The target was dihydroneopterin aldolase from Verrucomicrobium.

Target sequence: MIMIHPDQIQIVGLDLPVRIGVPEEERENWQVLSADITMEMARGFDTMTDELSCTLDYSVAANQARDLAAGRPRLLLETLAAELVAYFLEDDRVDCVEVTLRKRILPGTNHVAVKMRRSKRVA

Starting nanobody (numbered sequentially, not by an antibody scheme): QVQLQESGGGLVQAGGSLRLSCAASGTTSGIFVTGWYRQAPGKEREFVATITKSGSIDYADSVKGRFTISRDNAKNTVYLQMNSLKPEDTAVYYCAVIALLGRFAFYWGQGTQVTVSS

Backbone model:
């Protein structure tokens, strides 16, 4: 059996300005989440030429994630995670997206986090 | 680092209009979100409107349809057009930004008074 190990682009520790939380007063103030975004690529790195057009521009992807996160308030981290995953899965170059969102809320912890992973349907 | 100057406040009759301006100076290239907040006497500061660098806009329910936020990037200025003003809109209006200057930092203006007479 041959195991295929997809190549990945990762954006790790990305600051995301958000207004998020169940209480309304929490959503009235901006917070900064920390995010990890992992994208499994449809095409192996060894099949690409050394040109930016052959790959996903992670600087653009980071800005897109920030724009989506800041664009409206949300109650749940899960909602934002789902939106980010869906957004990046629309790119034909990406077969799987995993998002972790970390929020500093509770005393005695570094953060509370949600993690979501989705793959495109195999045709 | 980032300095904010609000202007355009004043006294206006109910049903009237005002346009607030928030001019940013200093290291403005890192500004990611600009917003308007207001504080009435004896009340907590509340969200009014935001505009992001990419142009995404959000409003508080109490001002939707009456207020419009806009931006002039050449002047580093964000505007709040306030129409159909009500006495309940009386407050000090503050401009605030979130800027990426190594890390995200928050900056506030000094505020401008808006008074709506009945």
């Amino acid at each position: 059996m041959i195991m295929i190990h997809p190549d990945q682009i990762q954006i790790v520790g990305l600051d995301l300005p958000v207004r998020i939380g169940v209480p309304e007063e929490e959503r009235e103030n901006w917070q900064v989440l920390s995010a990890d975004i992992t994208m499994e690529m449809a095409r192996g790195f060894d099949t690409m030429t050394d040109e930016l057009s052959c790959t996903l521009d992670y600087s653009v992807a980071a800005n897109q994630a920030r724009d989506l996160a800041a664009g409206r308030p949300r109650l749940l981290l899960e909602t934002l995670a789902a939106e980010l995953v869906a957004y990046f899965l629309e790119d034909d170059r990406v077969d799987c997206v995993e998002v972790t969102l970390r929020k500093r809320i509770l005393p005695g912890t570094n953060h509370v986090a949600v993690k979501m992973r989705r793959s495109k349907r195999v045709a | 680092q980032v300095q904010l100057q609000e202007s355009g406040g004043g006294l206006v009759q109910a049903g009237g209009s005002l346009r607030l301006s928030c001019a940013a100076s200093g290291t403005t290239s890192g500004i990611f979100v600009t917003g308007w907040y207001r504080q009435a006497p004896g009340k907590e500061r509340e969200f009014v409107a935001t505009i992001t660098k990419s142009g995404s806009i959000d409003y508080a329910d109490s001002v939707k349809g009456r207020f419009t936020i806009s931006r002039d990037n050449a002047k580093n200025t964000v505007y709040l057009q306030m129409n159909s003003l009500k006495p309940e809109d009386t407050a000090v209006y503050y401009c605030a930004v979130i800027a990426l200057l190594g890390r995200f930092a928050f900056y506030w203006g000094q505020g401008t008074q808006v008074t709506v007479s009945s």

All structures and outcomes below were computationally predicted, and none was verified by experiment.

## Variant 1: S56G+F104W

S56G+F104W was predicted to be strongly deleterious relative to the starting design, the first baseline. In the nanobody, S56 of CDR2 had rested against target G71, and F104 of CDR3 against target D15, P17 and R66. The variant could not be placed reliably on the target, so the effects of removing one side chain and enlarging the other could not be separated.

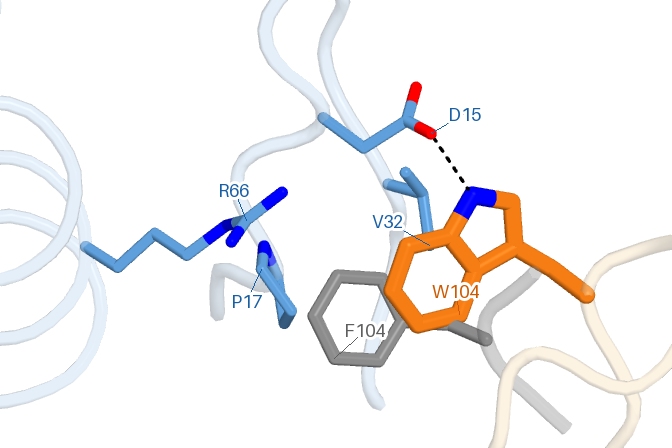
F104W near target D15, P17, V32 and R66, with the old side chain in gray, the new one in orange and target residues in blue. In every panel, a dashed line is a polar contact in that particular model; the description keeps to bonds found in a majority of the models.

## Variant 2: F32I

The CDR1 mutation F32I was predicted to be deleterious. The ring of F32 had lain between P17, on a target strand, and R66 and A70, on a target helix. No dependable binding mode emerged with isoleucine, which is also hydrophobic but, being shorter and β-branched, may have filled this space poorly.

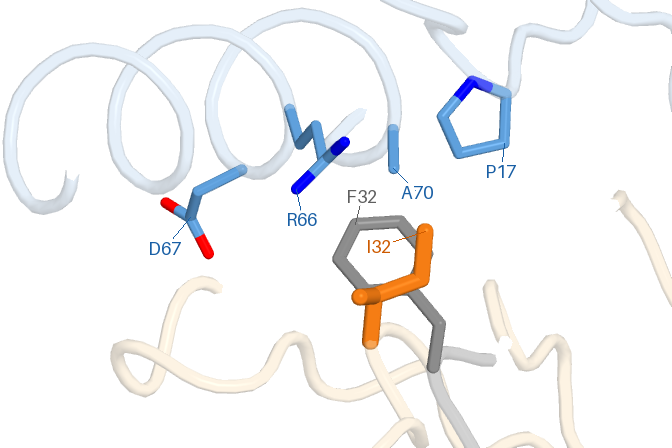
F32I beside target P17, R66, D67 and A70.

## Variant 3: I98L

For I98L, in CDR3, the prediction was strongly beneficial. Isoleucine had contacted target W30, whereas leucine reached target P17 and V32. In CDR2, T50 gained a hydrogen bond to W30 and T52 packed against it, while S54 lost its packing on target D67. Since the two side chains are isomers, the gain probably came from shape: branching farther from the backbone may have suited the nonpolar strand surface. This variant became the baseline.

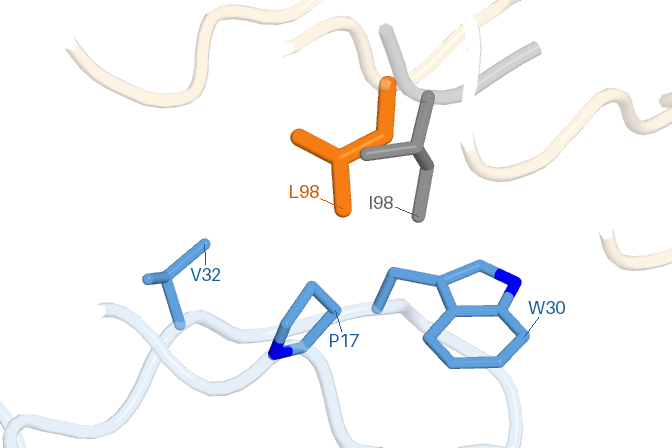
I98L with target P17, W30 and V32.

## Variant 4: F32L+F104W

Combining F32L+F104W was predicted to be deleterious. L32 kept the contacts of phenylalanine with target P17, R66 and A70, and W104 stayed on target D15, P17 and R66 but lost V32. Nanobody T50 and T52 gave up their interactions with target W30, which instead formed a hydrogen bond with framework Y37, and T52 engaged target D67 and A70. Framework F47 also lost target E28. These exchanges did not point to a single cause.

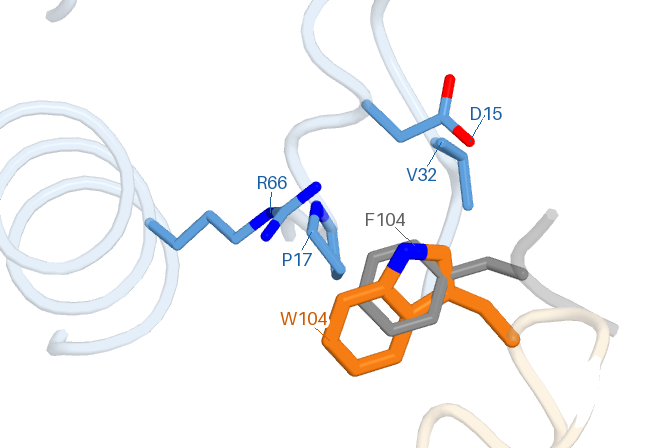
F104W against target D15, P17, V32 and R66.

## Variant 5: F32L

On its own, F32L was predicted to be strongly deleterious. Where phenylalanine had bridged target P17, R66 and A70, leucine gave no well-defined complex. As with isoleucine, a smaller side chain apparently could not replace the ring in these surroundings. Variant 4 had fared less badly, suggesting that W104 partly compensated for L32.

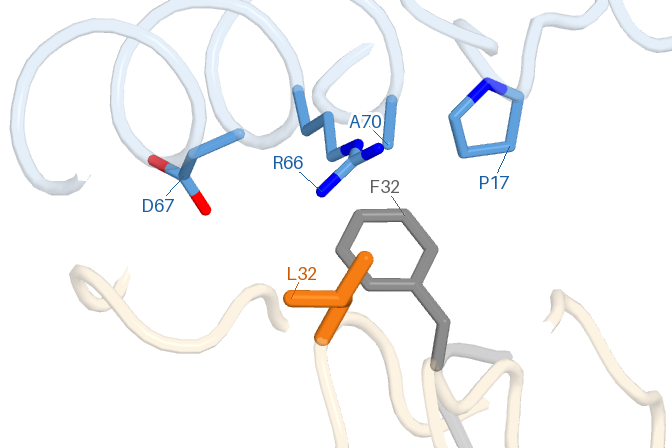
F32L near target P17, R66, D67 and A70.

## Variant 6: F32L+S54G+S56R

F32L+S54G+S56R was predicted to be beneficial. The nanobody shifted on the target, leaving L32 only grazing P17 while CDR2 settled along the helix. S54 had scarcely reached target D67, but G54 formed a backbone hydrogen bond with it. R56 extended the serine's contact with target G71 to L68 and D67, forming a salt bridge with the latter. Nanobody T52 traded target W30 for A70 and a hydrogen bond to D67, and D58 gained target R72, while the T50 bond to W30 and the F47 contact with E28 were lost.

Because F32L alone had been unfavorable, the improvement depended on the CDR2 pair, though their individual shares were unresolved. Glycine plausibly let the backbone approach the helix, with arginine supplying reach and complementary charge. All three mutations entered the baseline.

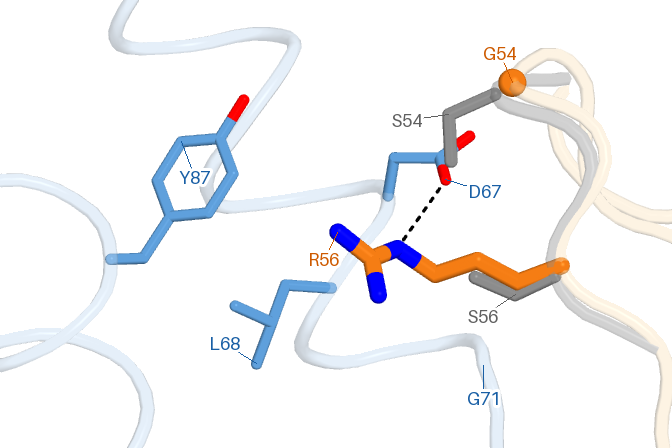
S56R and S54G with target D67, L68, G71 and Y87, the old binder superimposed on the new pose.

## Variant 7: G54A+L100P+F104G

A strongly deleterious effect was predicted for G54A+L100P+F104G, and no reliable pose was found. In the baseline, G54 had bonded to target D67, L100 of CDR3 had brushed target R66, and F104 had covered target D15, P17 and V32. Crowding at position 54, a backbone constrained by proline or the loss of the aromatic ring could each have been responsible.

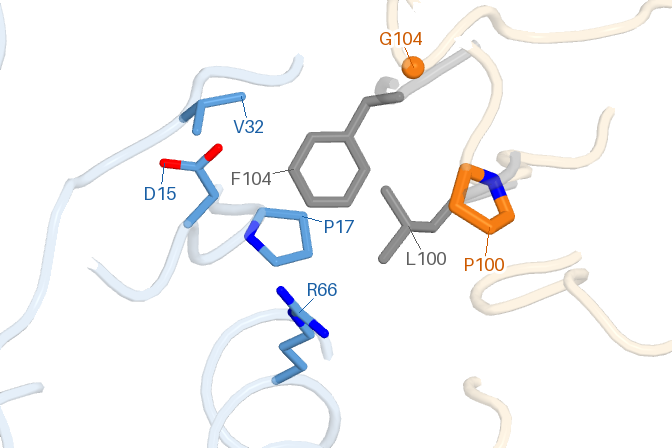
F104G and L100P near target D15, P17, V32 and R66, with the variant overlaid on the baseline pose.

## Variant 8: R56W

R56W was predicted to be deleterious. Tryptophan preserved the packing against target D67, L68 and G71 but could not form the salt bridge to D67. The comparison suggested that covering this stretch of helix was not enough, and that the charge or flexibility of arginine contributed.

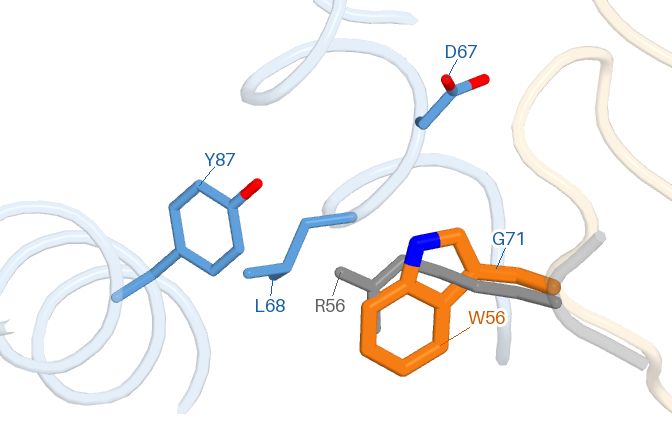
R56W alongside target D67, L68, G71 and Y87.

## Variant 9: T52D+F104L+F106V

The triple mutation T52D+F104L+F106V was predicted to be strongly deleterious, and its position on the target was uncertain. T52 had hydrogen-bonded to target D67 and contacted A70, so aspartate risked placing like charges together. In CDR3, smaller side chains replaced the rings of F104, on target D15, P17 and V32, and F106, on target W30. Repulsion and reduced packing were both plausible causes.

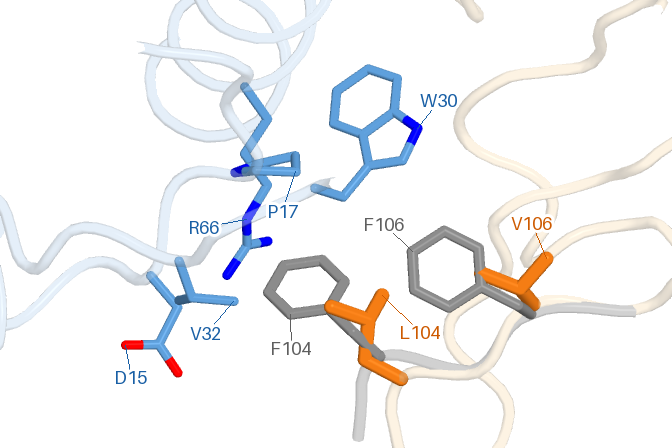
F104L and F106V near target D15, P17, W30, V32 and R66, with the variant superimposed on the baseline pose.

## Variant 10: D58H+L98S

With D58H+L98S, the predicted effect was strongly deleterious. D58 had formed a salt bridge with target R19 and lain against R72, while L98 in this baseline contacted target P17 and W30. Histidine removed the negative charge, and serine put a small polar group on a nonpolar patch. Either could have explained the absence of a credible complex.

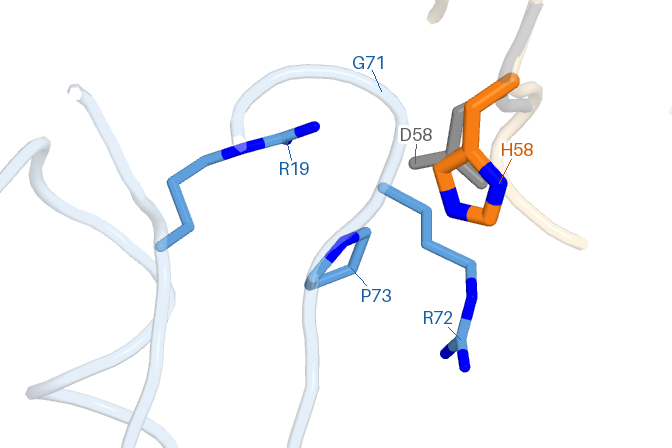
D58H among target R19, G71, R72 and P73.

## Variant 11: F104W+F106L

F104W+F106L was predicted to be beneficial. W104 retained target D15, P17 and V32 and added R66, while L106 remained on target W30 as phenylalanine had. Nanobody L32 also recovered its packing against target P17, R66 and A70. The larger indole may have helped span the strands and helix, although neither mutation was tested alone and W104 had earlier appeared in unfavorable combinations. Both were carried into the baseline, in which R56 still contacted target L68 and G71 but no longer showed the D67 salt bridge.

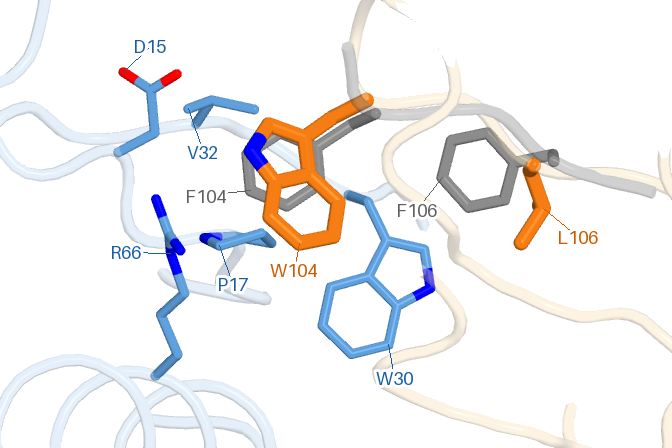
F104W and F106L against target D15, P17, W30, V32 and R66.

## Variant 12: T50S+D58G+L106F

T50S+D58G+L106F was predicted to be strongly deleterious. Position 50 remained in marginal contact with target R19, position 106 stayed on target W30, and W104 gained a hydrogen bond to target D15. G58, however, had no stable partner, forfeiting the salt bridge to target R19 and the contact with R72. This loss was the likeliest cause, though it was not isolated.

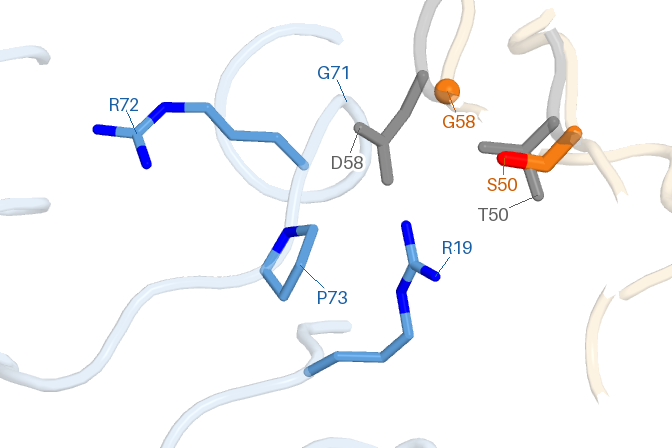
D58G and T50S near target R19, G71, R72 and P73.

## Variant 13: L32F+V33S+R56K

The prediction for L32F+V33S+R56K was strongly deleterious, with no convincing binding mode. L32 had contacted target P17, R66 and A70, its CDR1 neighbor V33 had rested on target W30, and R56 had lain along target L68 and G71. The restored phenylalanine may no longer have fitted the shifted interface, serine offered W30 less nonpolar surface, and lysine kept the charge of arginine without its flat guanidinium group. The individual effects remained unknown.

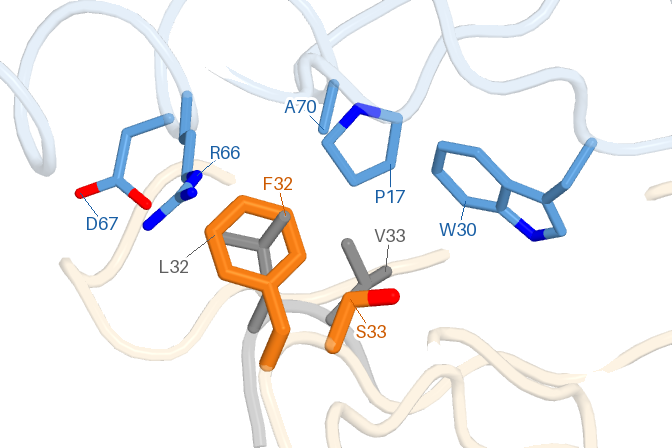
L32F and V33S beside target P17, W30, R66, D67 and A70.

## Variant 14: G54H+R56D+L106P

G54H+R56D+L106P was predicted to be strongly deleterious and could not be positioned with confidence. Histidine added bulk where the G54 backbone had bonded to target D67, and aspartate replaced the arginine on target L68 and G71 with a short acid close to D67. Proline may also have distorted CDR3 where L106 had met target W30.

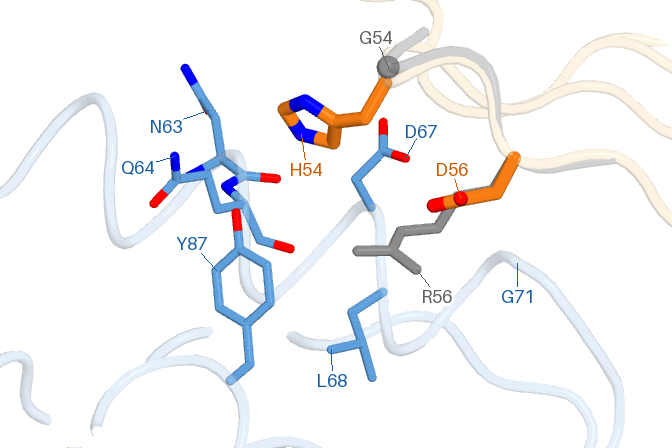
R56D and G54H near target N63, Q64, D67, L68, G71 and Y87, with the variant overlaid on the baseline pose.

## Variant 15: D58R

The single mutation D58R was predicted to be strongly deleterious. Aspartate had paired with target R19 and contacted R72, whereas arginine brought a longer, positive side chain toward both and yielded no dependable pose. Together with the variants carrying H58 and G58, this suggested that the site needed a negative charge.

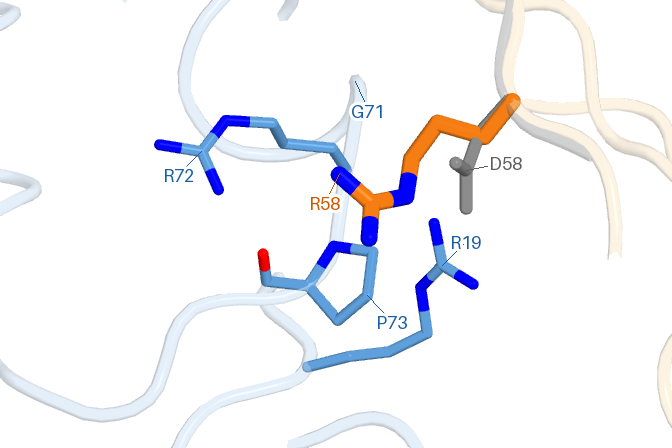
D58R among target R19, G71, R72 and P73, with the variant superimposed on the baseline pose.

## Design principles

The best design was variant 11, which carried F32L+S54G+S56R+I98L+F104W+F106L. It was predicted to be a large improvement on the starting nanobody, with a confidently modelled interface.

Final sequence: QVQLQESGGGLVQAGGSLRLSCAASGTTSGILVTGWYRQAPGKEREFVATITKGGRIDYADSVKGRFTISRDNAKNTVYLQMNSLKPEDTAVYYCAVLALLGRWALYWGQGTQVTVSS

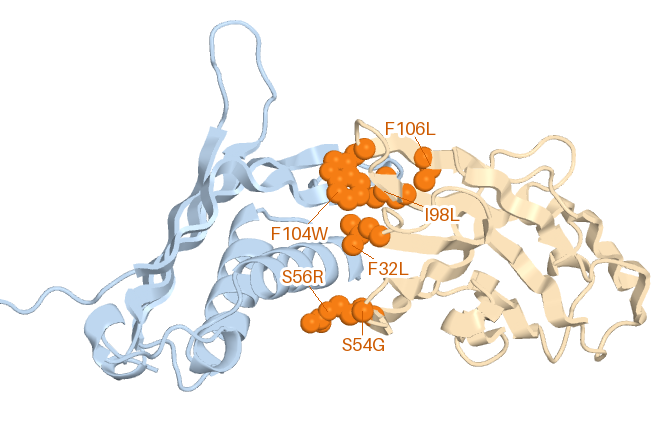
The whole final complex, with the target in pale blue, the binder in pale orange and side chains differing from the start as orange spheres.

The predictions favored hydrophobic coverage of target P17, W30 and V32. Leucine at nanobody position 98 was the clearest single gain, and the best design joined it with V33 and L106 on W30 and a large aromatic, W104, reaching from the strands to target R66. Position 32 carried a hydrophobic side chain against target P17, R66 and A70, but leucine improved on phenylalanine only in combination with the CDR2 mutations.

Along the target helix, the predictions favored hydrogen bonds to D67 from nanobody T52 and the backbone of G54, with a long, basic R56 lying over target L68 and G71. Beside target R19 and R72, they favored aspartate at position 58. Charge reversal at 58 and tryptophan at 56 were each disfavored alone. On the weaker evidence of combined mutations, the predictions also argued against acids near target D67, side chains at 54, prolines at 100 or 106, and small or polar replacements at 33, 98 and 104.